Side-chain edits in a helical minibinder against head decoration protein

The starting design was a 64-residue minibinder that laid two helices across a surface of head decoration protein made mostly of loops. All structures and binding effects described here were predicted by computation, and none was measured in an experiment.

Target sequence: MPIYTPKFTEQPFKSGKNILASEHLQYIEGGATLDATKFGAKYVECGTAIARNKTTGKFEPYKETTAGTLESGFDEFAILDIDWDCDGKSDGVVGQVIVRGSVYEAKLVGVTDAFKKATTLIRYVRHI

Starting binder sequence: QSLELYRRILRKRLDNSLRNLLYVLRQAAATGVTEETVTTYRQLYRQYEHNAAQLAEKEEEMRQ

Modelled complex:
Amino acid sequence: MPIYTPKFTEQPFKSGKNILASEHLQYIEGGATLDATKFGAKYVECGTAIARNKTTGKFEPYKETTAGTLESGFDEFAILDIDWDCDGKSDGVVGQVIVRGSVYEAKLVGVTDAFKKATTLIRYVRHI
Amino acid sequence: QSLELYRRILRKRLDNSLRNLLYVLRQAAATGVTEETVTTYRQLYRQYEHNAAQLAEKEEEMRQ
Repeated sequence: MPIYTPKFTEQPFKSGKNILASEHLQYIEGGATLDATKFGAKYVECGTAIARNKTTGKFEPYKETTAGTLESGFDEFAILDIDWDCDGKSDGVVGQVIVRGSVYEAKLVGVTDAFKKATTLIRYVRHI
Repeated sequence: QSLELYRRILRKRLDNSLRNLLYVLRQAAATGVTEETVTTYRQLYRQYEHNAAQLAEKEEEMRQ
């Protein structure tokens, strides 16, 4: 009888592309809980803009209900620095969340001008 | 040149990963261990392990 061992199949965090332009890097302290139901079943790539839902304390993909306006009810705007194979059901805890550093703008996902203005400790590099 | 920069980046990713583990241990010491604490530590530890392996692989590549 096979023993169910989901831990072998739960290696959802994988190396992504290199988005960092500099060794001057700070990750979020203590990690971030990613809300799987808000990402849905998809491969979430390194460089994705995320923000913390103040009500749940969990991070979701950054979105603008009104284009150009920072979403109310969110804070801790940051950039994911790892790939996540999200099943849409199981929340993940990730430590590789950039709160300060230099990143290649062309490699990012979901970053807008409003997001950039809210992330004053992140420098967006236009050359790759 | 860019190979050395990438190695330095990998080192910083590793350093940050370790700092996150230490942060969780300090929280556990201050507030006690919960299932959430254990789950957080385990997931961050796997990320730390991965970062350590990446750095070791890059350093071996550069020794060539």

Helix 1 followed the target from Asn18 to Gly30. Binder Arg8 and Arg13 formed salt bridges with target Glu23 and Asp81, respectively, while binder Asn16 and Asn20 hydrogen-bonded to the target backbone. Helix 2 lay against the target strand containing Val93 and Val94, where binder Gln43 and Gln47 made further backbone hydrogen bonds, and continued toward target Ser15. Each mutant was made from, and compared with, the best design up to that point, called the parent sequence.

1. Binder Ser17 to Asn raised predicted affinity. The serine, on helix 1, had only grazed target Gln96, whereas asparagine hydrogen-bonded to it, probably because the longer side chain could span the gap. Binder Gln1 also gained hydrogen bonds to target Asn18 and the backbone of target Leu20. This mutant became the parent sequence.

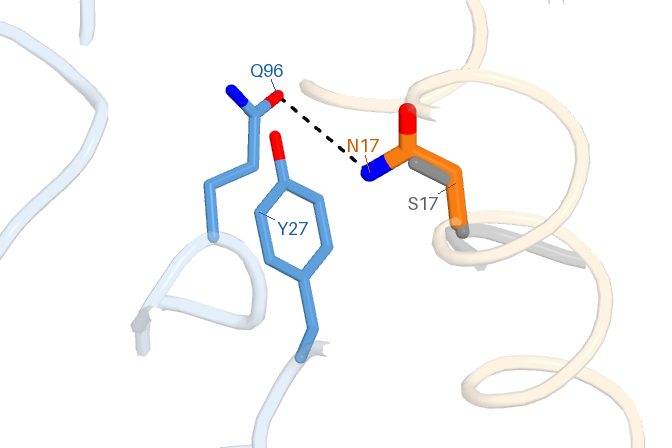
Binder Ser17 to Asn beside target Tyr27 and Gln96, with the old side chain in gray, the new one in orange and target residues in blue. Only one of the repeated predictions is pictured each time, with dashes for its possible hydrogen bonds; the description keeps to bonds found in a majority of the models.

2. With binder Arg13 to Glu and Asn51 to Leu, predicted affinity fell sharply, and no reliable bound arrangement emerged. Arginine had paired with target Asp81, hydrogen-bonded to target Tyr27 and rested against target Leu20 and Leu25. Glutamate would bring a like charge toward that aspartate, and leucine could not reproduce the side-chain hydrogen bond from Asn51 to target Gln96. Either could have contributed, and neither edit was kept.

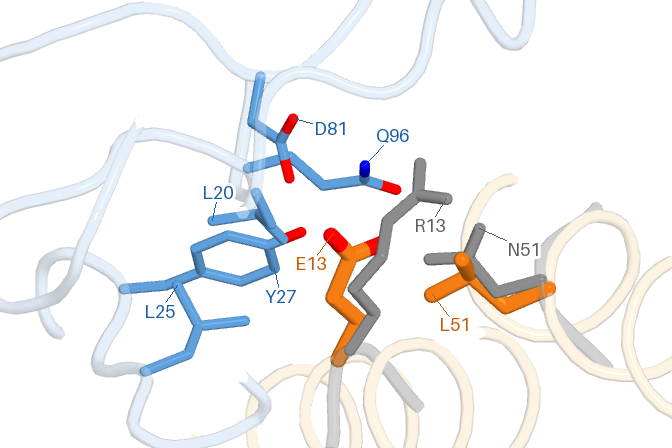
Binder Arg13 to Glu and Asn51 to Leu, overlaid on the parent's pose, with target Leu20, Leu25, Tyr27, Asp81 and Gln96.

3. Binder Lys12 to Glu, together with His50 to Ile, brought a rise in predicted affinity. Glutamate stayed against target Glu23 and added contact with target Leu25. On helix 2, histidine had only brushed target Gln11, while isoleucine settled against target Phe13 and Ser15. A branched hydrocarbon beside an aromatic ring was a plausible source of the gain, although the two edits were not separated. Both passed into the parent sequence.

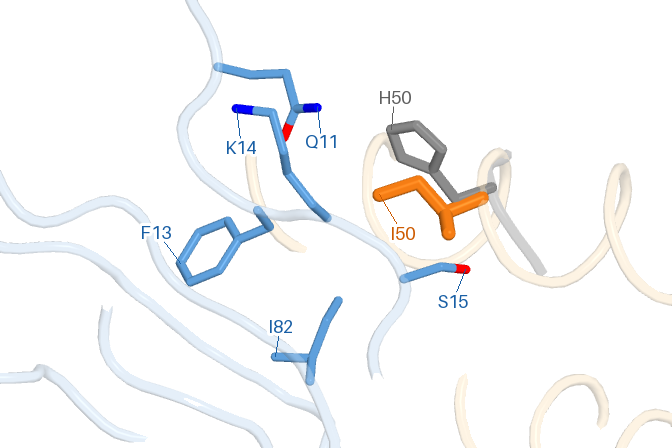
Binder His50 to Ile among target Gln11, Phe13, Lys14, Ser15 and Ile82.

4. For binder Ile9 to Met and Gln47 to Phe, predicted affinity fell steeply, and the mutant could not be placed with confidence. Ile9 had fitted against target Leu20, Ser22 and Glu23. Gln47 had touched target Phe13, Ile82 and Val94 while hydrogen-bonding to the backbone of target Val93 and Gly95. A phenyl ring cannot make those bonds, which may explain part of the loss. The parent sequence was retained.

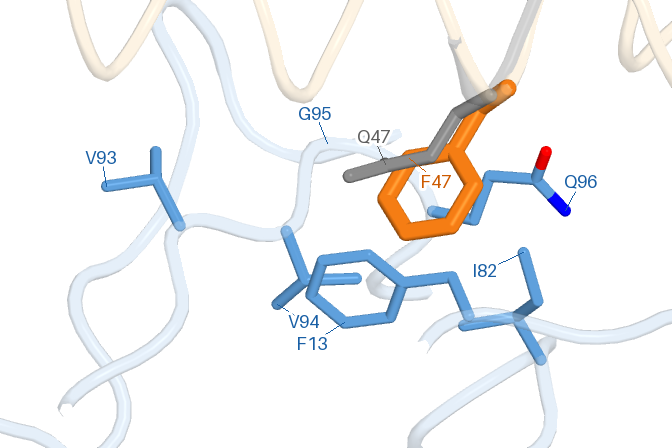
Binder Gln47 to Phe, superimposed on the parent's pose, with target Phe13, Ile82 and Val93 through Gln96.

5. Binder Glu12 to Met and Arg13 to His also caused a large fall in predicted affinity, leaving the binding position uncertain. In the parent sequence, Glu12 had touched target Glu23 and Leu25, and Arg13 had reached target Asp81. Histidine is shorter than arginine and mostly neutral, so it probably could not sustain that salt bridge. The methionine's share was unknown, and both edits were dropped.

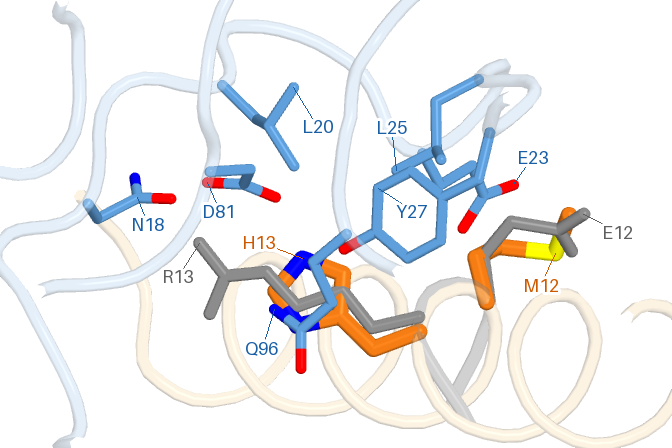
Binder Arg13 to His and Glu12 to Met near target Leu20, Glu23, Leu25, Tyr27 and Asp81.

6. After binder Tyr23 to Glu and Leu44 to Tyr, predicted affinity fell. The Tyr23 ring had covered target Glu29 and Gly30, but glutamate found no lasting contact, perhaps because of charge repulsion. Tyr44 touched target Val93 as well as the Val94 that leucine had reached. Binder Asn16 also exchanged a backbone hydrogen bond at target Leu25 for one at target Gly95. The mutant was set aside.

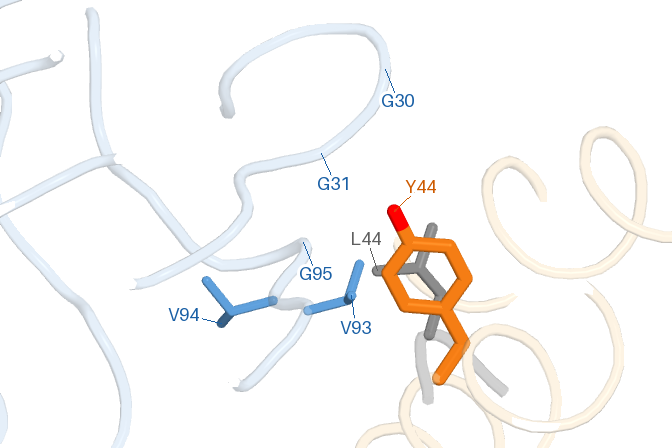
Binder Leu44 to Tyr with target Gly30, Gly31, Val93, Val94 and Gly95.

7. Pairing binder Gln43 to Phe with Gln54 to His lowered predicted affinity. Phenylalanine lay against target Phe8, Gly92 and Val93 but gave up glutamine's hydrogen bond to the Val93 backbone, and histidine lost the bond to target Ser15. Binder Leu44 also came away from target Val94, and binder Ile50 from target Phe13 and Ser15, suggesting that helix 2 sat less snugly. Neither edit was carried forward.

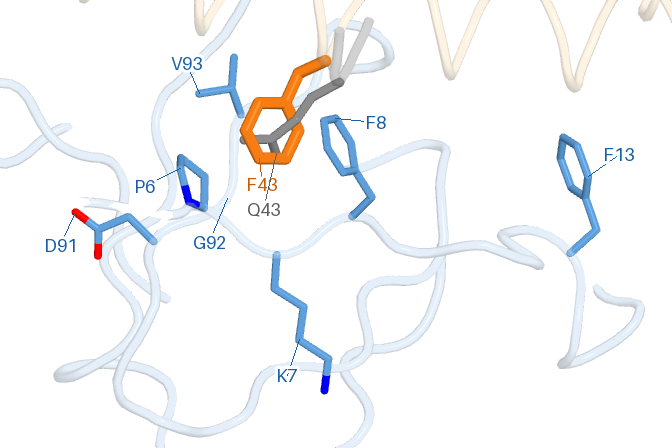
Binder Gln43 to Phe near target Phe8, Phe13, Gly92 and Val93.

8. The mutant with binder Asn20 to Leu and Asn51 to Thr showed a steep fall in predicted affinity. Asn20 had hydrogen-bonded to the backbone of target Ile28, Gly30 and Gly95, linking two separate stretches of the chain. Leucine touched both glycines but made none of those bonds. Because threonine preserved the bond to target Gln96, position 20 seemed the likelier cause: covering backbone polar groups without offering a partner is usually costly. The parent sequence stood.

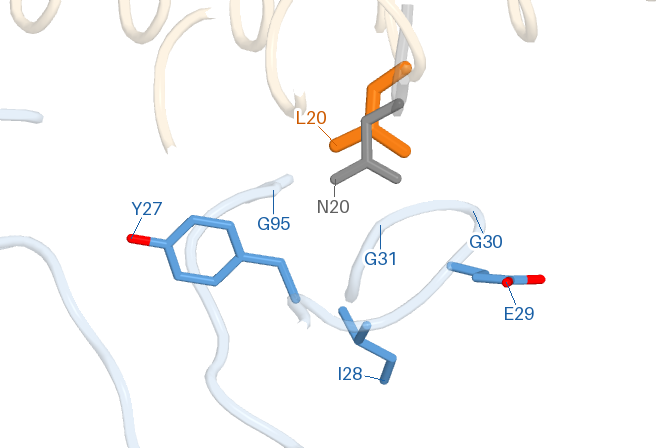
Binder Asn20 to Leu beside target Tyr27 through Gly31 and Gly95.

9. Binder Arg8 to Met and Asn20 to Pro sent predicted affinity far down. Methionine remained against target Glu23 but lacked the charge for a salt bridge. Proline, like leucine before it, touched target Gly30 and Gly95 without the asparagine's hydrogen bonds, and it may also have strained helix 1. Both edits removed polar interactions, and both were discarded.

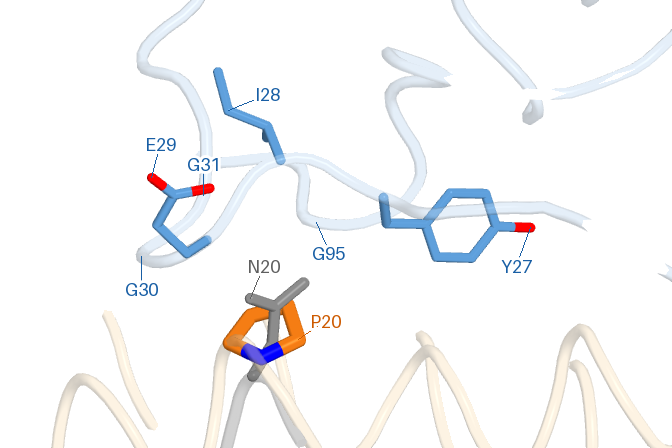
Binder Asn20 to Pro with target Tyr27 through Gly31 and Gly95.

10. With binder Asn16 to Ile and Asn17 to Thr, predicted affinity fell. Isoleucine rested on target Leu25 and Tyr27, where asparagine had hydrogen-bonded to the backbone. Threonine touched target Tyr27 and Gln96 but no longer bonded to the latter, and binder Asn20 lost its bond to target Gly95. Simple contact appeared to be a poor substitute for this group of hydrogen bonds, and the parent sequence kept both asparagines.

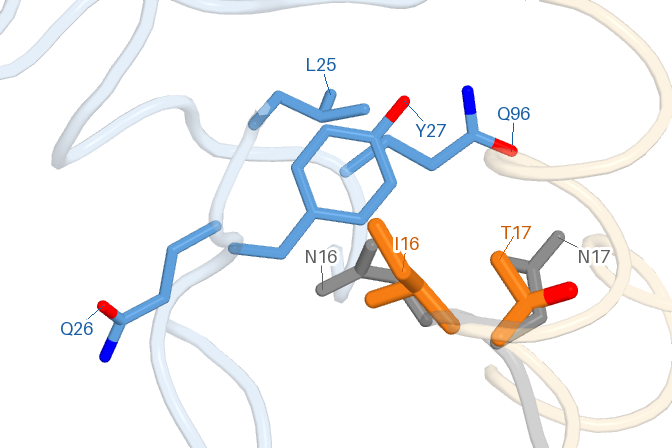
Binder Asn16 to Ile and Asn17 to Thr alongside target Leu25, Gln26, Tyr27 and Gln96.

11. With binder Arg13 to Lys and Gln54 to Leu, predicted affinity rose. Lysine kept the salt bridge to target Asp81 and the contact with target Tyr27, though it no longer reached target Leu20 or Leu25. Leucine only skimmed target Ser15, to which glutamine had hydrogen-bonded. Binder Gln43 gained contact with target Phe13, but the contacts offered no clear explanation for the improvement. Both edits joined the parent sequence.

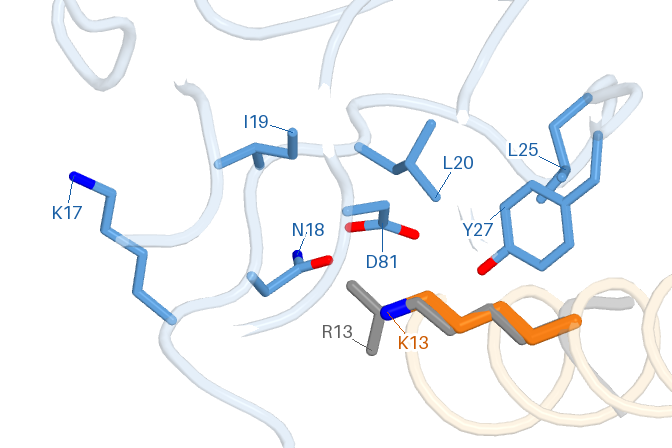
Binder Arg13 to Lys among target Asn18, Leu20, Leu25, Tyr27 and Asp81.

12. Binder Ile50 to Tyr and Asn51 to Thr lowered predicted affinity. Tyrosine stayed against target Lys14 and Ser15 and added a hydrogen bond to the Ser15 backbone, but it lost isoleucine's contact with target Phe13. Binder Gln43 also left that ring, and binder Arg46 left target Gln11. Threonine still bonded to target Gln96, so a poorer fit around position 50 was the more likely explanation. The edits were not retained.

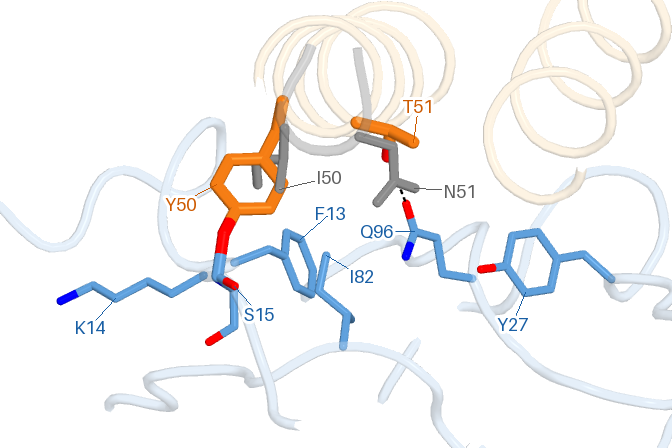
Binder Ile50 to Tyr and Asn51 to Thr with target Phe13, Lys14, Ser15 and Gln96.

13. The single edit of binder Gln47 to Leu produced a large fall in predicted affinity. Leucine touched target Phe13, Val94 and Gln96, and its own backbone bonded to that glutamine. However, the contact with target Ile82 and the hydrogen bonds to the backbone of target Val93 and Gly95 disappeared, as did the bond from binder Asn51 to target Gln96. Despite its hydrophobic neighbours, this position appeared to need an amide, and Gln47 stayed.

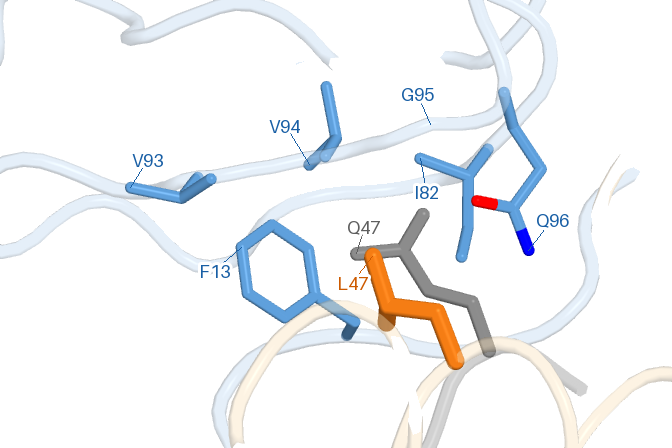
Binder Gln47 to Leu beside target Phe13, Ile82 and Val93 through Gln96.

14. Binder Ile50 to Trp, also made alone, cut predicted affinity sharply. Isoleucine had lain against target Phe13, Lys14 and Ser15, whereas tryptophan retained only the lysine contact. Binder Gln47 lost touch with target Phe13 as well. Taken with the tyrosine mutant, this suggested that large rings fitted the site poorly. The parent sequence kept Ile50.

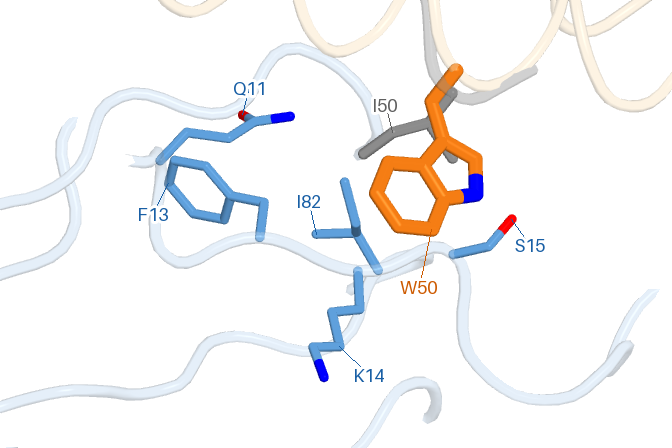
Binder Ile50 to Trp near target Gln11, Phe13, Lys14, Ser15 and Ile82.

15. For binder Ile9 to Pro and Leu54 to Pro, predicted affinity fell a long way, and the modelled complex was unreliable. Ile9 had nestled against target Leu20, Ser22 and Glu23, while Leu54 had hardly reached target Ser15. Proline lacks the backbone NH that helical hydrogen bonding requires, so placing one in each helix may have disturbed the binder's own shape. The mutant went no further.

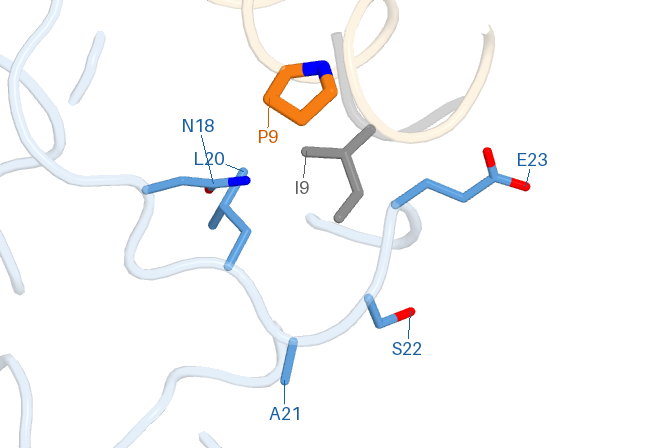
Binder Ile9 to Pro with target Asn18 and Leu20 through Glu23.

16. Binder Asn17 to Asp left predicted affinity about level. Aspartate still hydrogen-bonded to target Gln96, consistent with a need for a hydrogen-bond acceptor of this length. Binder Asn51 lost its bond to the same glutamine while the backbone of binder Gln47 gained one, and binder Gln43 left target Phe13. These shifts had also accompanied Gln47 to Leu, which suggested that they were not the main cause of that earlier fall. Asn17 remained in the parent sequence.

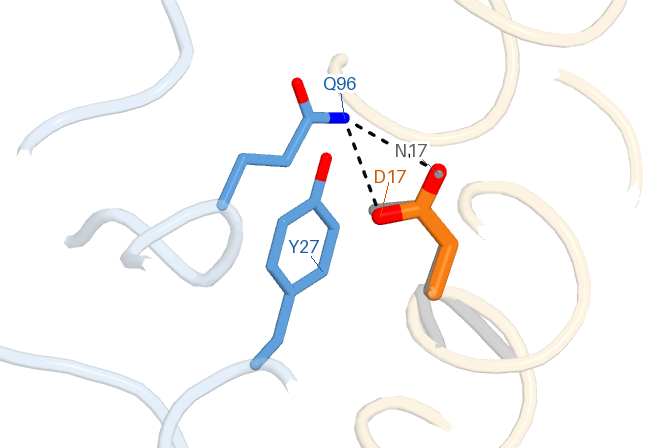
Binder Asn17 to Asp beside target Tyr27 and Gln96.

17. Combining binder Leu5 to Met with Gln47 to Tyr made predicted affinity fall heavily. Position 5 remained at the fringe, in faint contact with target Ala21 and Ser22. Tyrosine kept a hydrogen bond to the backbone of target Val93 but lost the one to target Gly95 and the contact with target Ile82. Binder Ile50 also separated from target Phe13 and Ser15, perhaps displaced by the bulkier ring. Neither edit was adopted.

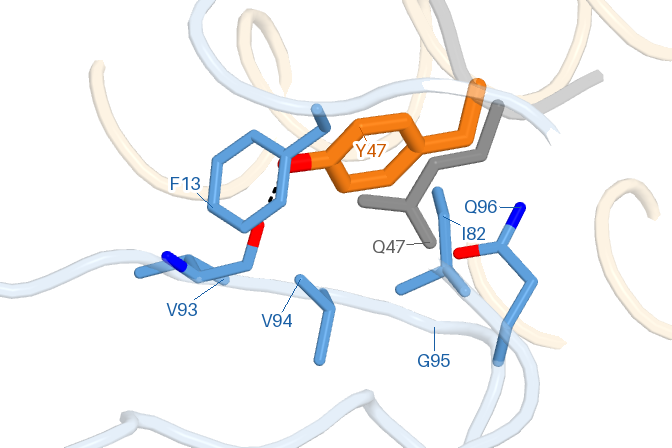
Binder Gln47 to Tyr among target Phe13, Ile82 and Val93 through Gln96.

18. Binder Lys13 to Tyr and Leu44 to Val greatly lowered predicted affinity, and no convincing placement on the target was found. Tyrosine could not supply lysine's charge opposite target Asp81, and the shorter valine may have fallen short of target Val94. Every mutant that gave up the basic residue at position 13 had fared this way, although each carried a second edit. The parent sequence was unchanged.

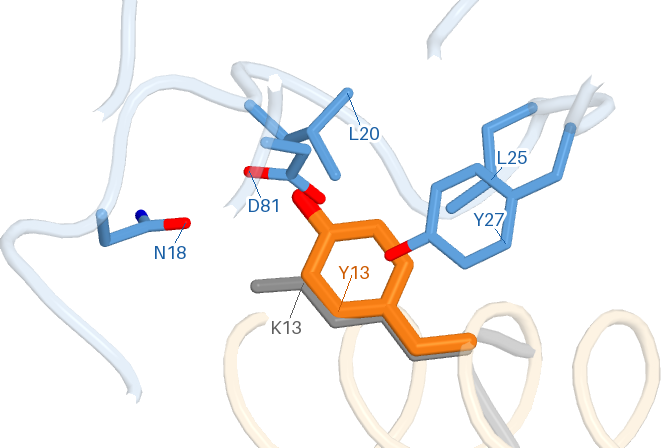
Binder Lys13 to Tyr, laid over the parent's pose, with target Asn18, Leu20, Leu25, Tyr27 and Asp81.

19. With binder Tyr23 to Phe and Arg42 to Gln, predicted affinity held roughly steady. Phenylalanine covered target Glu29 and Gly30 as tyrosine had, suggesting that the ring mattered more than its hydroxyl. Position 42 had no persistent contact with the target before or after the edit. Binder Gln43 lost contact with target Phe13 at little apparent cost, and the parent sequence was kept.

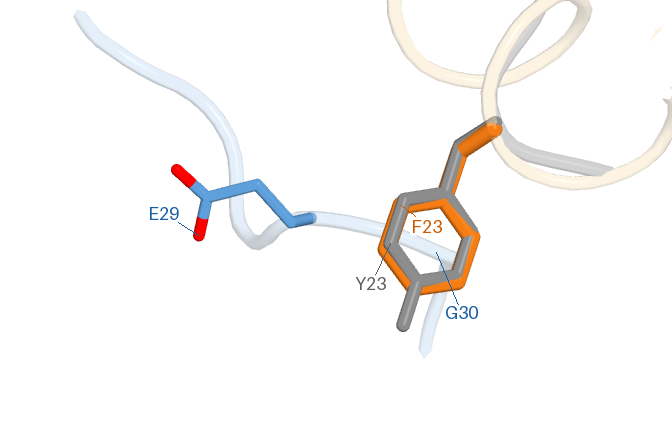
Binder Tyr23 to Phe next to target Glu29 and Gly30.

The best design overall was mutant 11, which carried Lys12 to Glu, Arg13 to Lys, Ser17 to Asn, His50 to Ile and Gln54 to Leu. Its predicted affinity was far above that of the starting design, and its interface was modelled with confidence.

Final binder sequence: QSLELYRRILREKLDNNLRNLLYVLRQAAATGVTEETVTTYRQLYRQYEINAALLAEKEEEMRQ

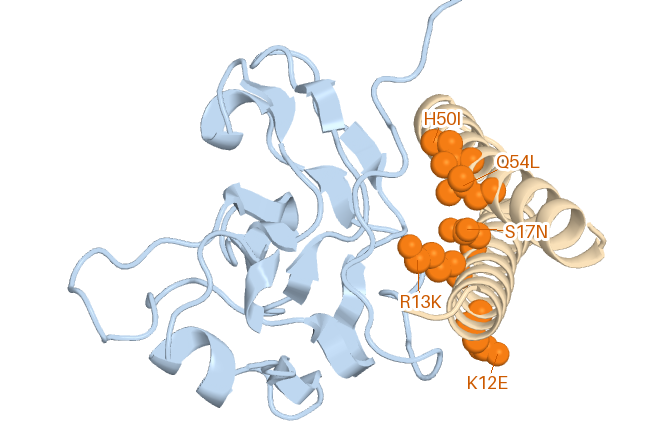
The whole final complex, with the target in pale blue, the binder in pale orange and the side chains that differ from the start as orange spheres.

Against this target, the predictions favored amide side chains that reached the target backbone: binder Asn16 at target Leu25 and Tyr27, binder Asn20 at target Ile28, Gly30 and Gly95, binder Gln43 at target Val93, and binder Gln47 at target Val93 and Gly95. The evidence was most direct for Gln47, the only one of these edited alone. They also favored a positive charge at binder position 13 opposite target Asp81, Asn or Asp at position 17 facing target Gln96, and a compact hydrophobic residue, isoleucine, at position 50 beside target Phe13. Either Tyr or Phe served at binder position 23, and position 54 did not appear to need a hydrogen bond. The changes to avoid, on these predictions, were trading the backbone-binding amides for hydrophobic or aromatic groups, removing the positive charge at position 13, putting a large ring at position 50, and introducing proline into the helices.